The binder covers a patch of a YCII-related domain-containing protein made up of one face of a helix and the nearby loops, where aromatic, aliphatic and charged side chains lie beside exposed backbone. The structures here are computed, and every effect on binding is predicted from them rather than measured.

The target's sequence is MKYLVLIFGDTDTTWTGSGEDVATIRALTELKHELAASGELVSSEGLDFPSAGKVVQIRDGVRVVTDGPFGEAKEQIAGFFMIDTSDERAQEIAGQVSAVVGDRVELRETLLSAP

The starting design, a 94-residue minibinder, is MSKKKKEELEKIIEDARRAFVRLLEEPDGPNITFKEFMEFVEGIATGDEEILSKFPPELAEKLKKAIEKDKAFKALLKFAKDNPDLYKKVRKSQ

In silico complex, binder last:
């Protein structure tokens, strides 16, 4: 079964490159490589800061682009792992991610998959 | 003028932070802070051997290669060469 492990961070956060930030990136990179080696990793991406994003809408047939983030949520998606594994194993992996990032982690099974 | 230059540097730093994350994600990515990376860039920009001696040769070679390959790192280095005192001041506040 495929799961999305969503990593959330504060909407106002900026990555500063502190020793803690570096340790987090290194630990997530190690976890990524372990999951690839076990055949459980489908994909993984870290996202740019919410303020660097774009909100894209069509209004009266015209593309309108404004700076992100969308809405006024205090937390935004910061990255993800897509994994193909059992439910029990997916929860273990999400726990490992949560222990590394200190952020809220959401596990969600995919309902519809595109080829 | 100095305020405009500081704003320019801050934009260059923001782009360099993004590039630095990509560098950290490499299999044998460096284990240094962004502030330490900026100090290395200052050492290269000014030829300051006291700064450069803080970095092991293997690490220094990796960082030099990364700077040559990345547009954001090259922009940071160019600014540091052209404005060393402002760069040092901003780096120390990181």
């Amino acid at each position: 079964m495929k799961y999305l492990v969503l990593i959330f961070g504060d909407t106002d956060t900026t990555w500063t490159g502190s020793g803690e930030d570096v340790a987090t990136i290194r630990a997530l990179t190690e976890l990524k490589h372990e999951l690839a080696a076990s055949g459980e990793l489908v994909s993984s991406e870290g996202l740019d800061f919410p303020s660097a994003g774009k909100v894209v809408q069509i209004r009266d047939g015209v593309r309108v682009v404004t700076d992100g983030p969308f809405g006024e949520a205090k937390e935004q998606i910061a990255g993800f792992f897509m994994i193909d594994t059992s439910d029990e194993r997916a929860q273990e992996i999400a726990g490992q991610v949560s222990a590394v990032v200190g952020d809220r982690v959401e596990l969600r099974e995919t309902l519809l998959s595109a080829p | 003028m100095s305020k405009k230059k500081k704003e320019e540097l801050e934009k260059i730093i923001e782009d360099a932070r993004r590039a630095f994350v990509r560098l950290l994600e490499e299999p044998d990515g460096p284990n240094i802070t962004f502030k330490e990376f900026m100090e290395f860039v200052e050492g290269i920009a000014t030829g300051d051997e006291e700064i450069l001696s803080k970095f092991p040769p293997e690490l220094a070679e990796k960082l030099k290669k990364a700077i040559e390959k990345d547009k954001a790192f090259k922009a940071l280095l160019k600014f540091a060469k052209d404005n060393p005192d402002l760069y040092k001041k901003v780096r120390k506040s990181q």

At the outset, the binder's first helix lays Arg17, Phe20, Val21 and Leu24 against target Trp15, while its Arg18 forms a salt bridge with target Asp48. The loop that follows makes backbone hydrogen bonds to target Arg26. Each variant is built on the best design so far, called the reference.

What happens to binding with glutamine in place of binder Glu25 and Phe34, and aspartate in place of Gly29? It is predicted to weaken. In the reference, Phe34 rests on target Gly17, and their backbones share a hydrogen bond, whereas Glu25 and Gly29 only graze the target. Losing the ring may matter, but the variant cannot be placed reliably, so its contacts are unknown.

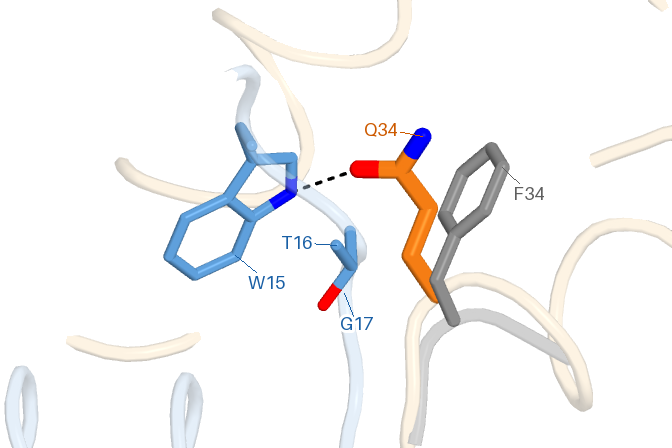
Glutamine in place of binder Phe34 near target Trp15, Thr16 and Gly17, with the old side chain gray, the new one orange and target residues blue. Dashes in these pictures mark polar contacts in a single prediction; only those that persist from model to model count as bonds in the text.

Compare the reference with a variant carrying tyrosine in place of binder Phe20 and glycine in place of Phe34: which is predicted to bind more tightly? The reference is. The variant has no trustworthy pose. Glycine removes the ring that covers target Gly17, and tyrosine adds a hydroxyl near target Trp15; either could be responsible.

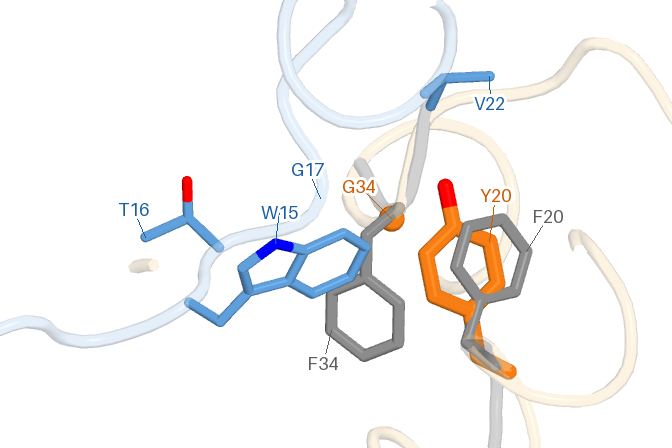
Glycine in place of binder Phe34 and tyrosine in place of Phe20, with target Trp15, Gly17 and Val22.

Would you expect tryptophan in place of binder Arg17 and tyrosine in place of Gly29 to loosen the hold? No, the predicted hold is about the same, and the reference stays. Trp17 keeps the contact with target Trp15 and reaches Phe49, while position 29 goes from brushing target Arg26 to a backbone hydrogen bond with it. Binder Ile13, Glu14 and Thr33 gain contacts, but Phe20, Val21 and Leu24 leave target Trp15, so gains and losses may cancel.

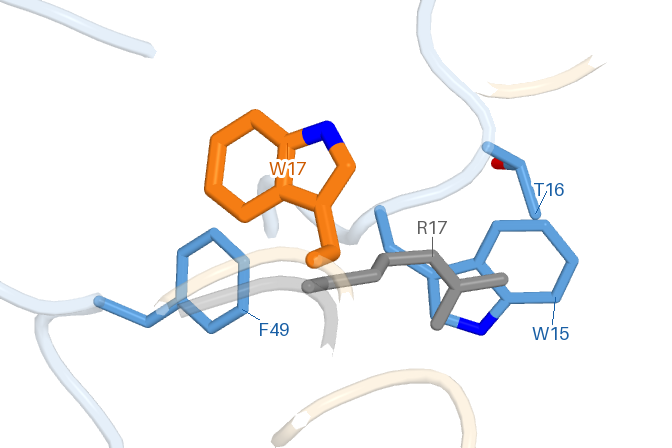
Tryptophan in place of binder Arg17, with target Trp15, Thr16 and Phe49.

Would predicted binding be better or worse with lysine in place of binder Arg18 and aspartate in place of Phe34? Worse, as modelled, and the binder's placement becomes uncertain. Lysine keeps the charge that pairs with target Asp48 but changes its geometry, while aspartate puts a charge where a ring lies on target Gly17. Their effects cannot be separated.

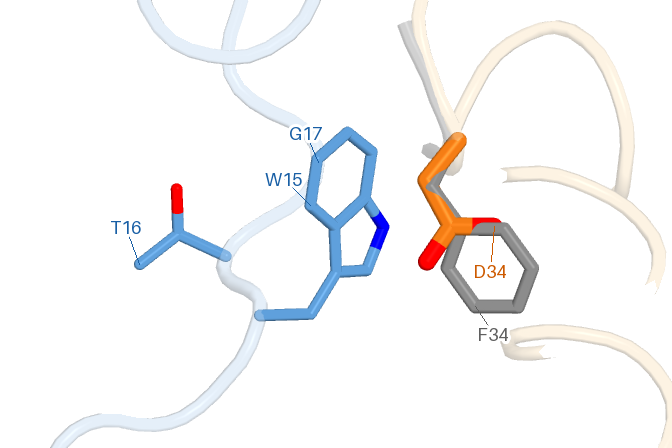
Aspartate in place of binder Phe34, with target Trp15, Thr16 and Gly17.

What happens if the binder has tyrosine in place of Phe20, phenylalanine in place of Pro30 and aspartate in place of Phe34? Predicted binding gets weaker, again without a dependable pose. Pro30 only skims target Val22 and Arg26, though it may stiffen its loop. The repeated pattern suggests that the Phe34 ring helps seat the binder, but that position is never changed alone.

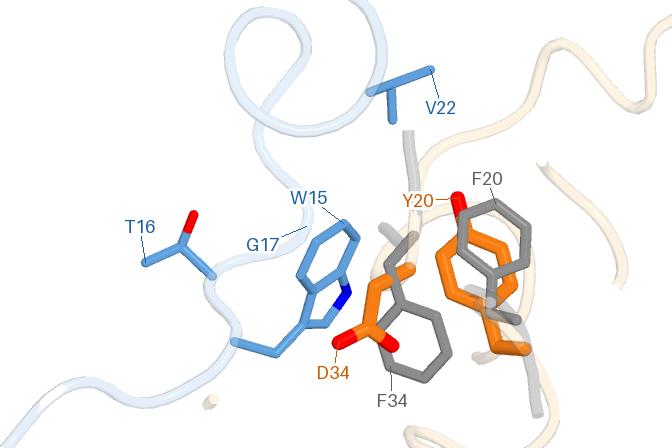
Aspartate in place of binder Phe34 and tyrosine in place of Phe20, with target Trp15, Gly17 and Val22.

Set the reference beside a variant with isoleucine in place of binder Val21 and serine in place of Glu25: which is expected to bind more tightly? The variant is, and it becomes the reference. Valine packs against target Trp15 and Ile25; isoleucine keeps Trp15 and, in later models, also meets Phe49. Ser25, like the glutamate, only brushes the target helix. The larger branched side chain may fit the aromatic patch better, though either change could supply the gain.

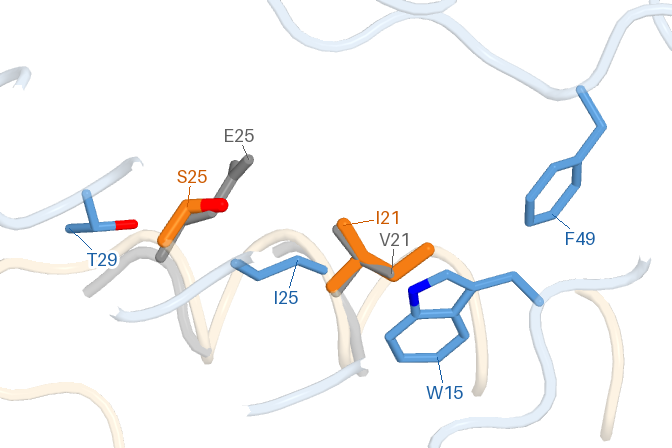
Isoleucine in place of binder Val21 and serine in place of Glu25, with target Trp15, Ile25, Thr29 and Phe49.

Would you expect methionine in place of binder Arg18, lysine in place of Glu26 and valine in place of Pro30 to loosen the hold? Yes, the modelled hold loosens. Uncharged methionine loses the salt bridge to target Asp48. Lys26 keeps its backbone hydrogen bond to target Arg26, and Val30 stays peripheral, but binder Pro27 loses its own bond to that arginine. These missing polar contacts are a plausible cause.

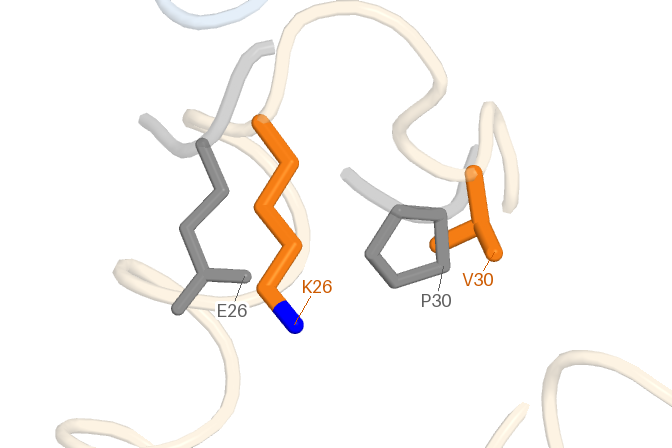
Lysine in place of binder Glu26 and valine in place of Pro30.

Would the binder do better or worse with glycine in place of Ala19 and valine in place of Leu86? Better, according to the prediction, and both changes are carried forward. Neither position makes lasting contact with the target before or after, so the contacts do not explain the gain.

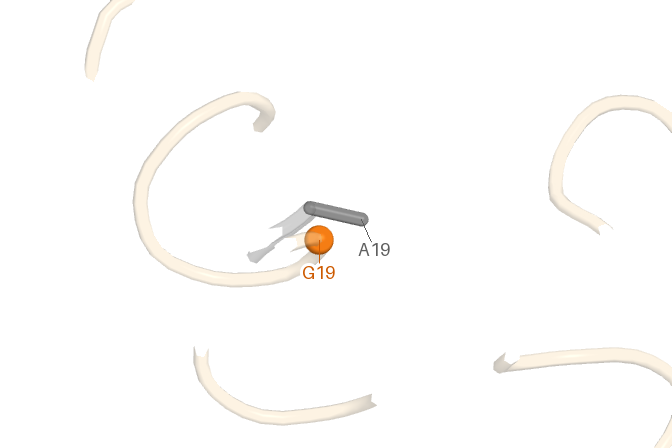
Glycine in place of binder Ala19.

What happens to binding with lysine in place of binder Glu49 and alanine in place of Arg91? Very little is predicted to change, so the reference stays. These positions, in the third and sixth helices, do not engage the target in either form, which may be why their charges matter little.

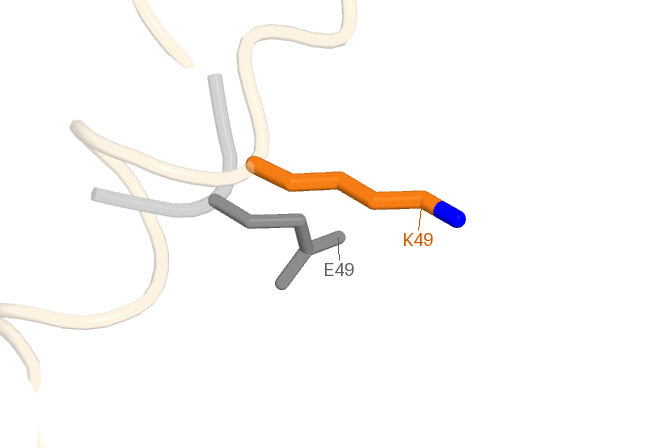
Lysine in place of binder Glu49.

Which is predicted to bind more tightly, the reference or a variant with isoleucine in place of binder Arg18, phenylalanine in place of Ile21 and tyrosine in place of Glu26? The reference, by a wide computed margin. Ile18 gives up the contacts with target Asp48 and Phe49, although Tyr26 keeps its backbone bond to target Arg26. Phe21 retains target Trp15 but trades Phe49 for Thr16 and Gly17, and binder Phe20 and Leu24 come off the tryptophan. The bulky ring may displace its neighbours, compounding the lost salt bridge.

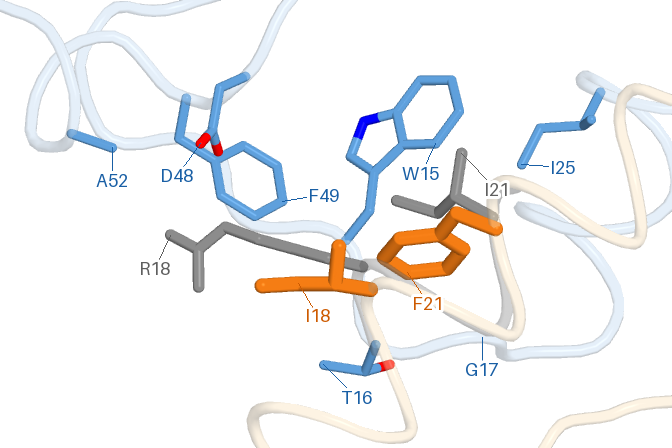
Phenylalanine in place of binder Ile21 and isoleucine in place of Arg18, with target residues including Trp15, Asp48 and Phe49.

Would you expect lysine in place of binder Glu7 and glutamate in place of Lys89 to loosen the hold? No, the computed hold is roughly unchanged, and neither change is kept. Both charge reversals fall on helical positions with no steady partner on the target before or after.

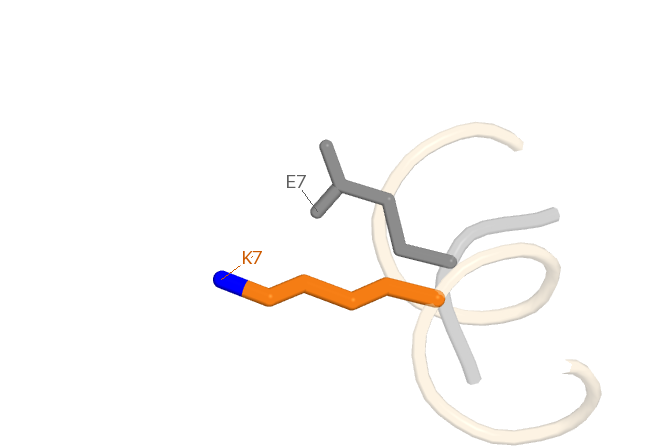
Lysine in place of binder Glu7.

Would modelled binding be better or worse with threonine in place of binder Ile21 and tyrosine in place of Pro30? Far worse, the prediction says, with no reliable pose. Threonine is smaller and more polar than isoleucine and probably suits target Trp15 and Phe49 poorly. Replacing the proline could also unsettle the loop beside target Arg26.

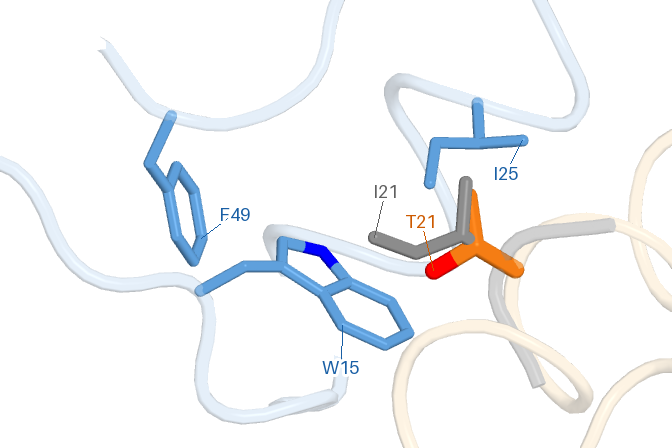
Threonine in place of binder Ile21, with target Trp15, Ile25 and Phe49.

What happens with serine in place of binder Met1, leucine in place of Pro27 and alanine in place of Val41? Predicted binding improves, and this variant becomes the reference. Leu27 keeps the backbone bond to target Arg26 and packs against target His33, a contact that proline shows at the start but not in the outgoing reference. Binder Leu24 also gains packing against target Arg26. Positions 1 and 41 stay off the interface, so leucine is the likeliest contributor, though it is not tested alone.

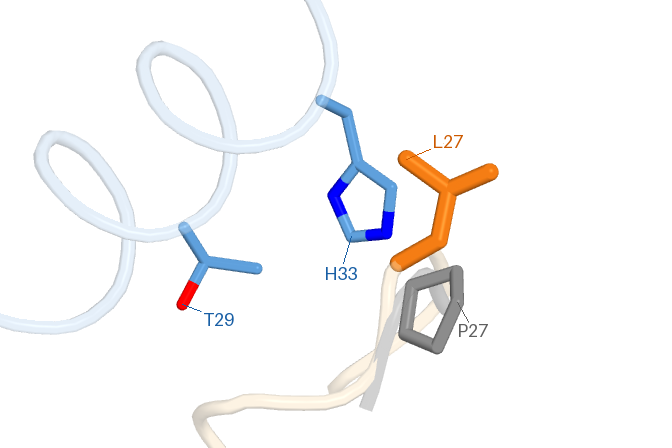
Leucine in place of binder Pro27, with target Thr29 and His33.

Compare the reference with a variant bearing tyrosine in place of binder Leu27 and alanine in place of Asp28: which is expected to bind more tightly? The reference is. Tyr27 still meets target His33, but Ala28 loses a glancing contact with target Arg26, and binder positions 24, 26 and 27 lose their backbone bonds to it. New contacts with that arginine from binder Pro30 and Asn31 suggest a shifted loop that fails to compensate.

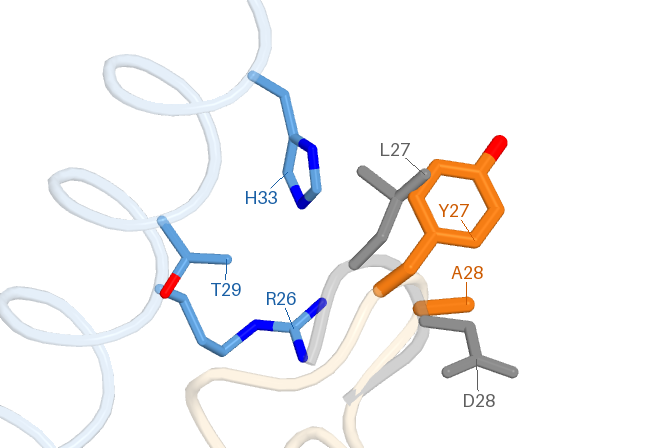
Tyrosine in place of binder Leu27 and alanine in place of Asp28, with target Arg26, Thr29 and His33.

Would you expect phenylalanine in place of binder Ile21 and histidine in place of Thr33 to loosen the hold? Yes, it is predicted to loosen greatly. The new histidine, in the binder's loop, settles against target Ser18 and Gly19, which threonine only grazes. Phe21, however, leaves target Phe49 for Gly17 and Ile25, and binder Phe20 and Leu24 again lose target Trp15. Seeing this with different accompanying changes strengthens the inference that the ring is too bulky here.

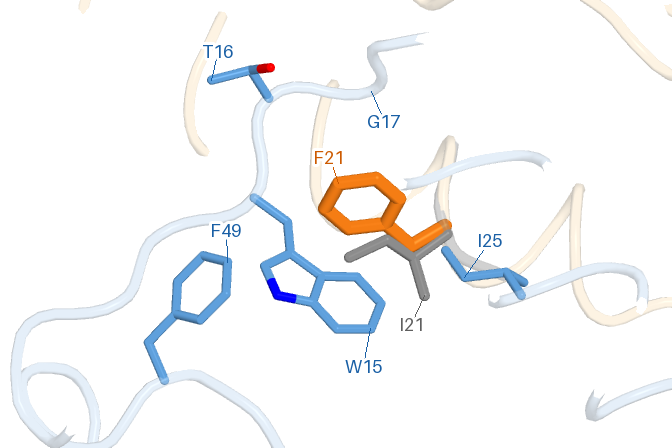
Phenylalanine in place of binder Ile21, with target Trp15, Gly17, Ile25 and Phe49.

Would the binder do better or worse with valine in place of Pro30 and tryptophan in place of Asn31? Much worse, as modelled. Val30 remains marginal, while Trp31 presses on target Arg26, which asparagine only skims. Binder Leu24 loses its packing against that arginine, Glu26 loses its bond to it, and Leu27 leaves target His33. Added bulk or the missing proline may distort the loop.

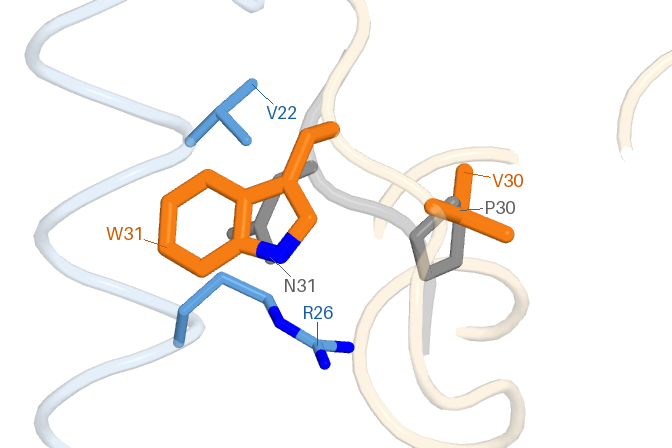
Tryptophan in place of binder Asn31 and valine in place of Pro30, with target Val22 and Arg26.

The best design overall carries Ser1, Gly19, Ile21, Ser25, Leu27, Ala41 and Val86. It has a confidently modelled interface and is predicted to bind far better than the start.

Its sequence is SSKKKKEELEKIIEDARRGFIRLLSELDGPNITFKEFMEFAEGIATGDEEILSKFPPELAEKLKKAIEKDKAFKALLKFAKDNPDVYKKVRKSQ

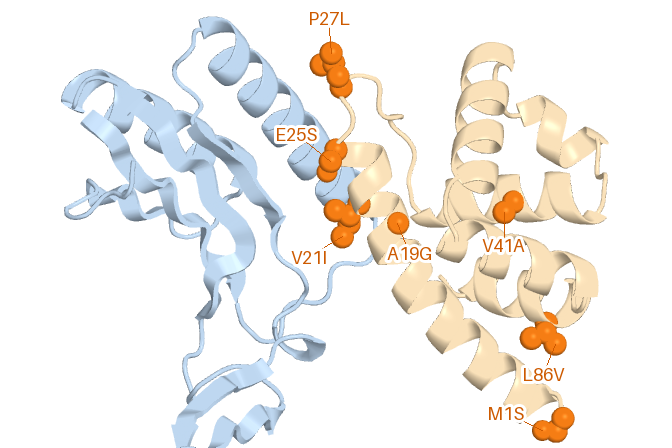
The whole final complex, target pale blue and binder pale orange, with side chains that differ from the start as orange spheres.

Against this target, the predictions favor a hydrophobic helix face, with binder Phe20, Ile21 and Leu24 sharing target Trp15 and a medium-sized aliphatic side chain at position 21 also reaching target Phe49. They favor binder Arg18 opposite target Asp48, and binder Phe34 over target Gly17. In the loop, shape appears central: the backbone at binder positions 26, 27 and 29 joins that of Leu24 in hydrogen bonding to target Arg26, while leucine at 27 covers target His33. The changes to avoid, each seen only in combination, are phenylalanine or threonine at binder position 21, large aromatics at 27 or 31, and replacement of Arg18, Pro30 or Phe34.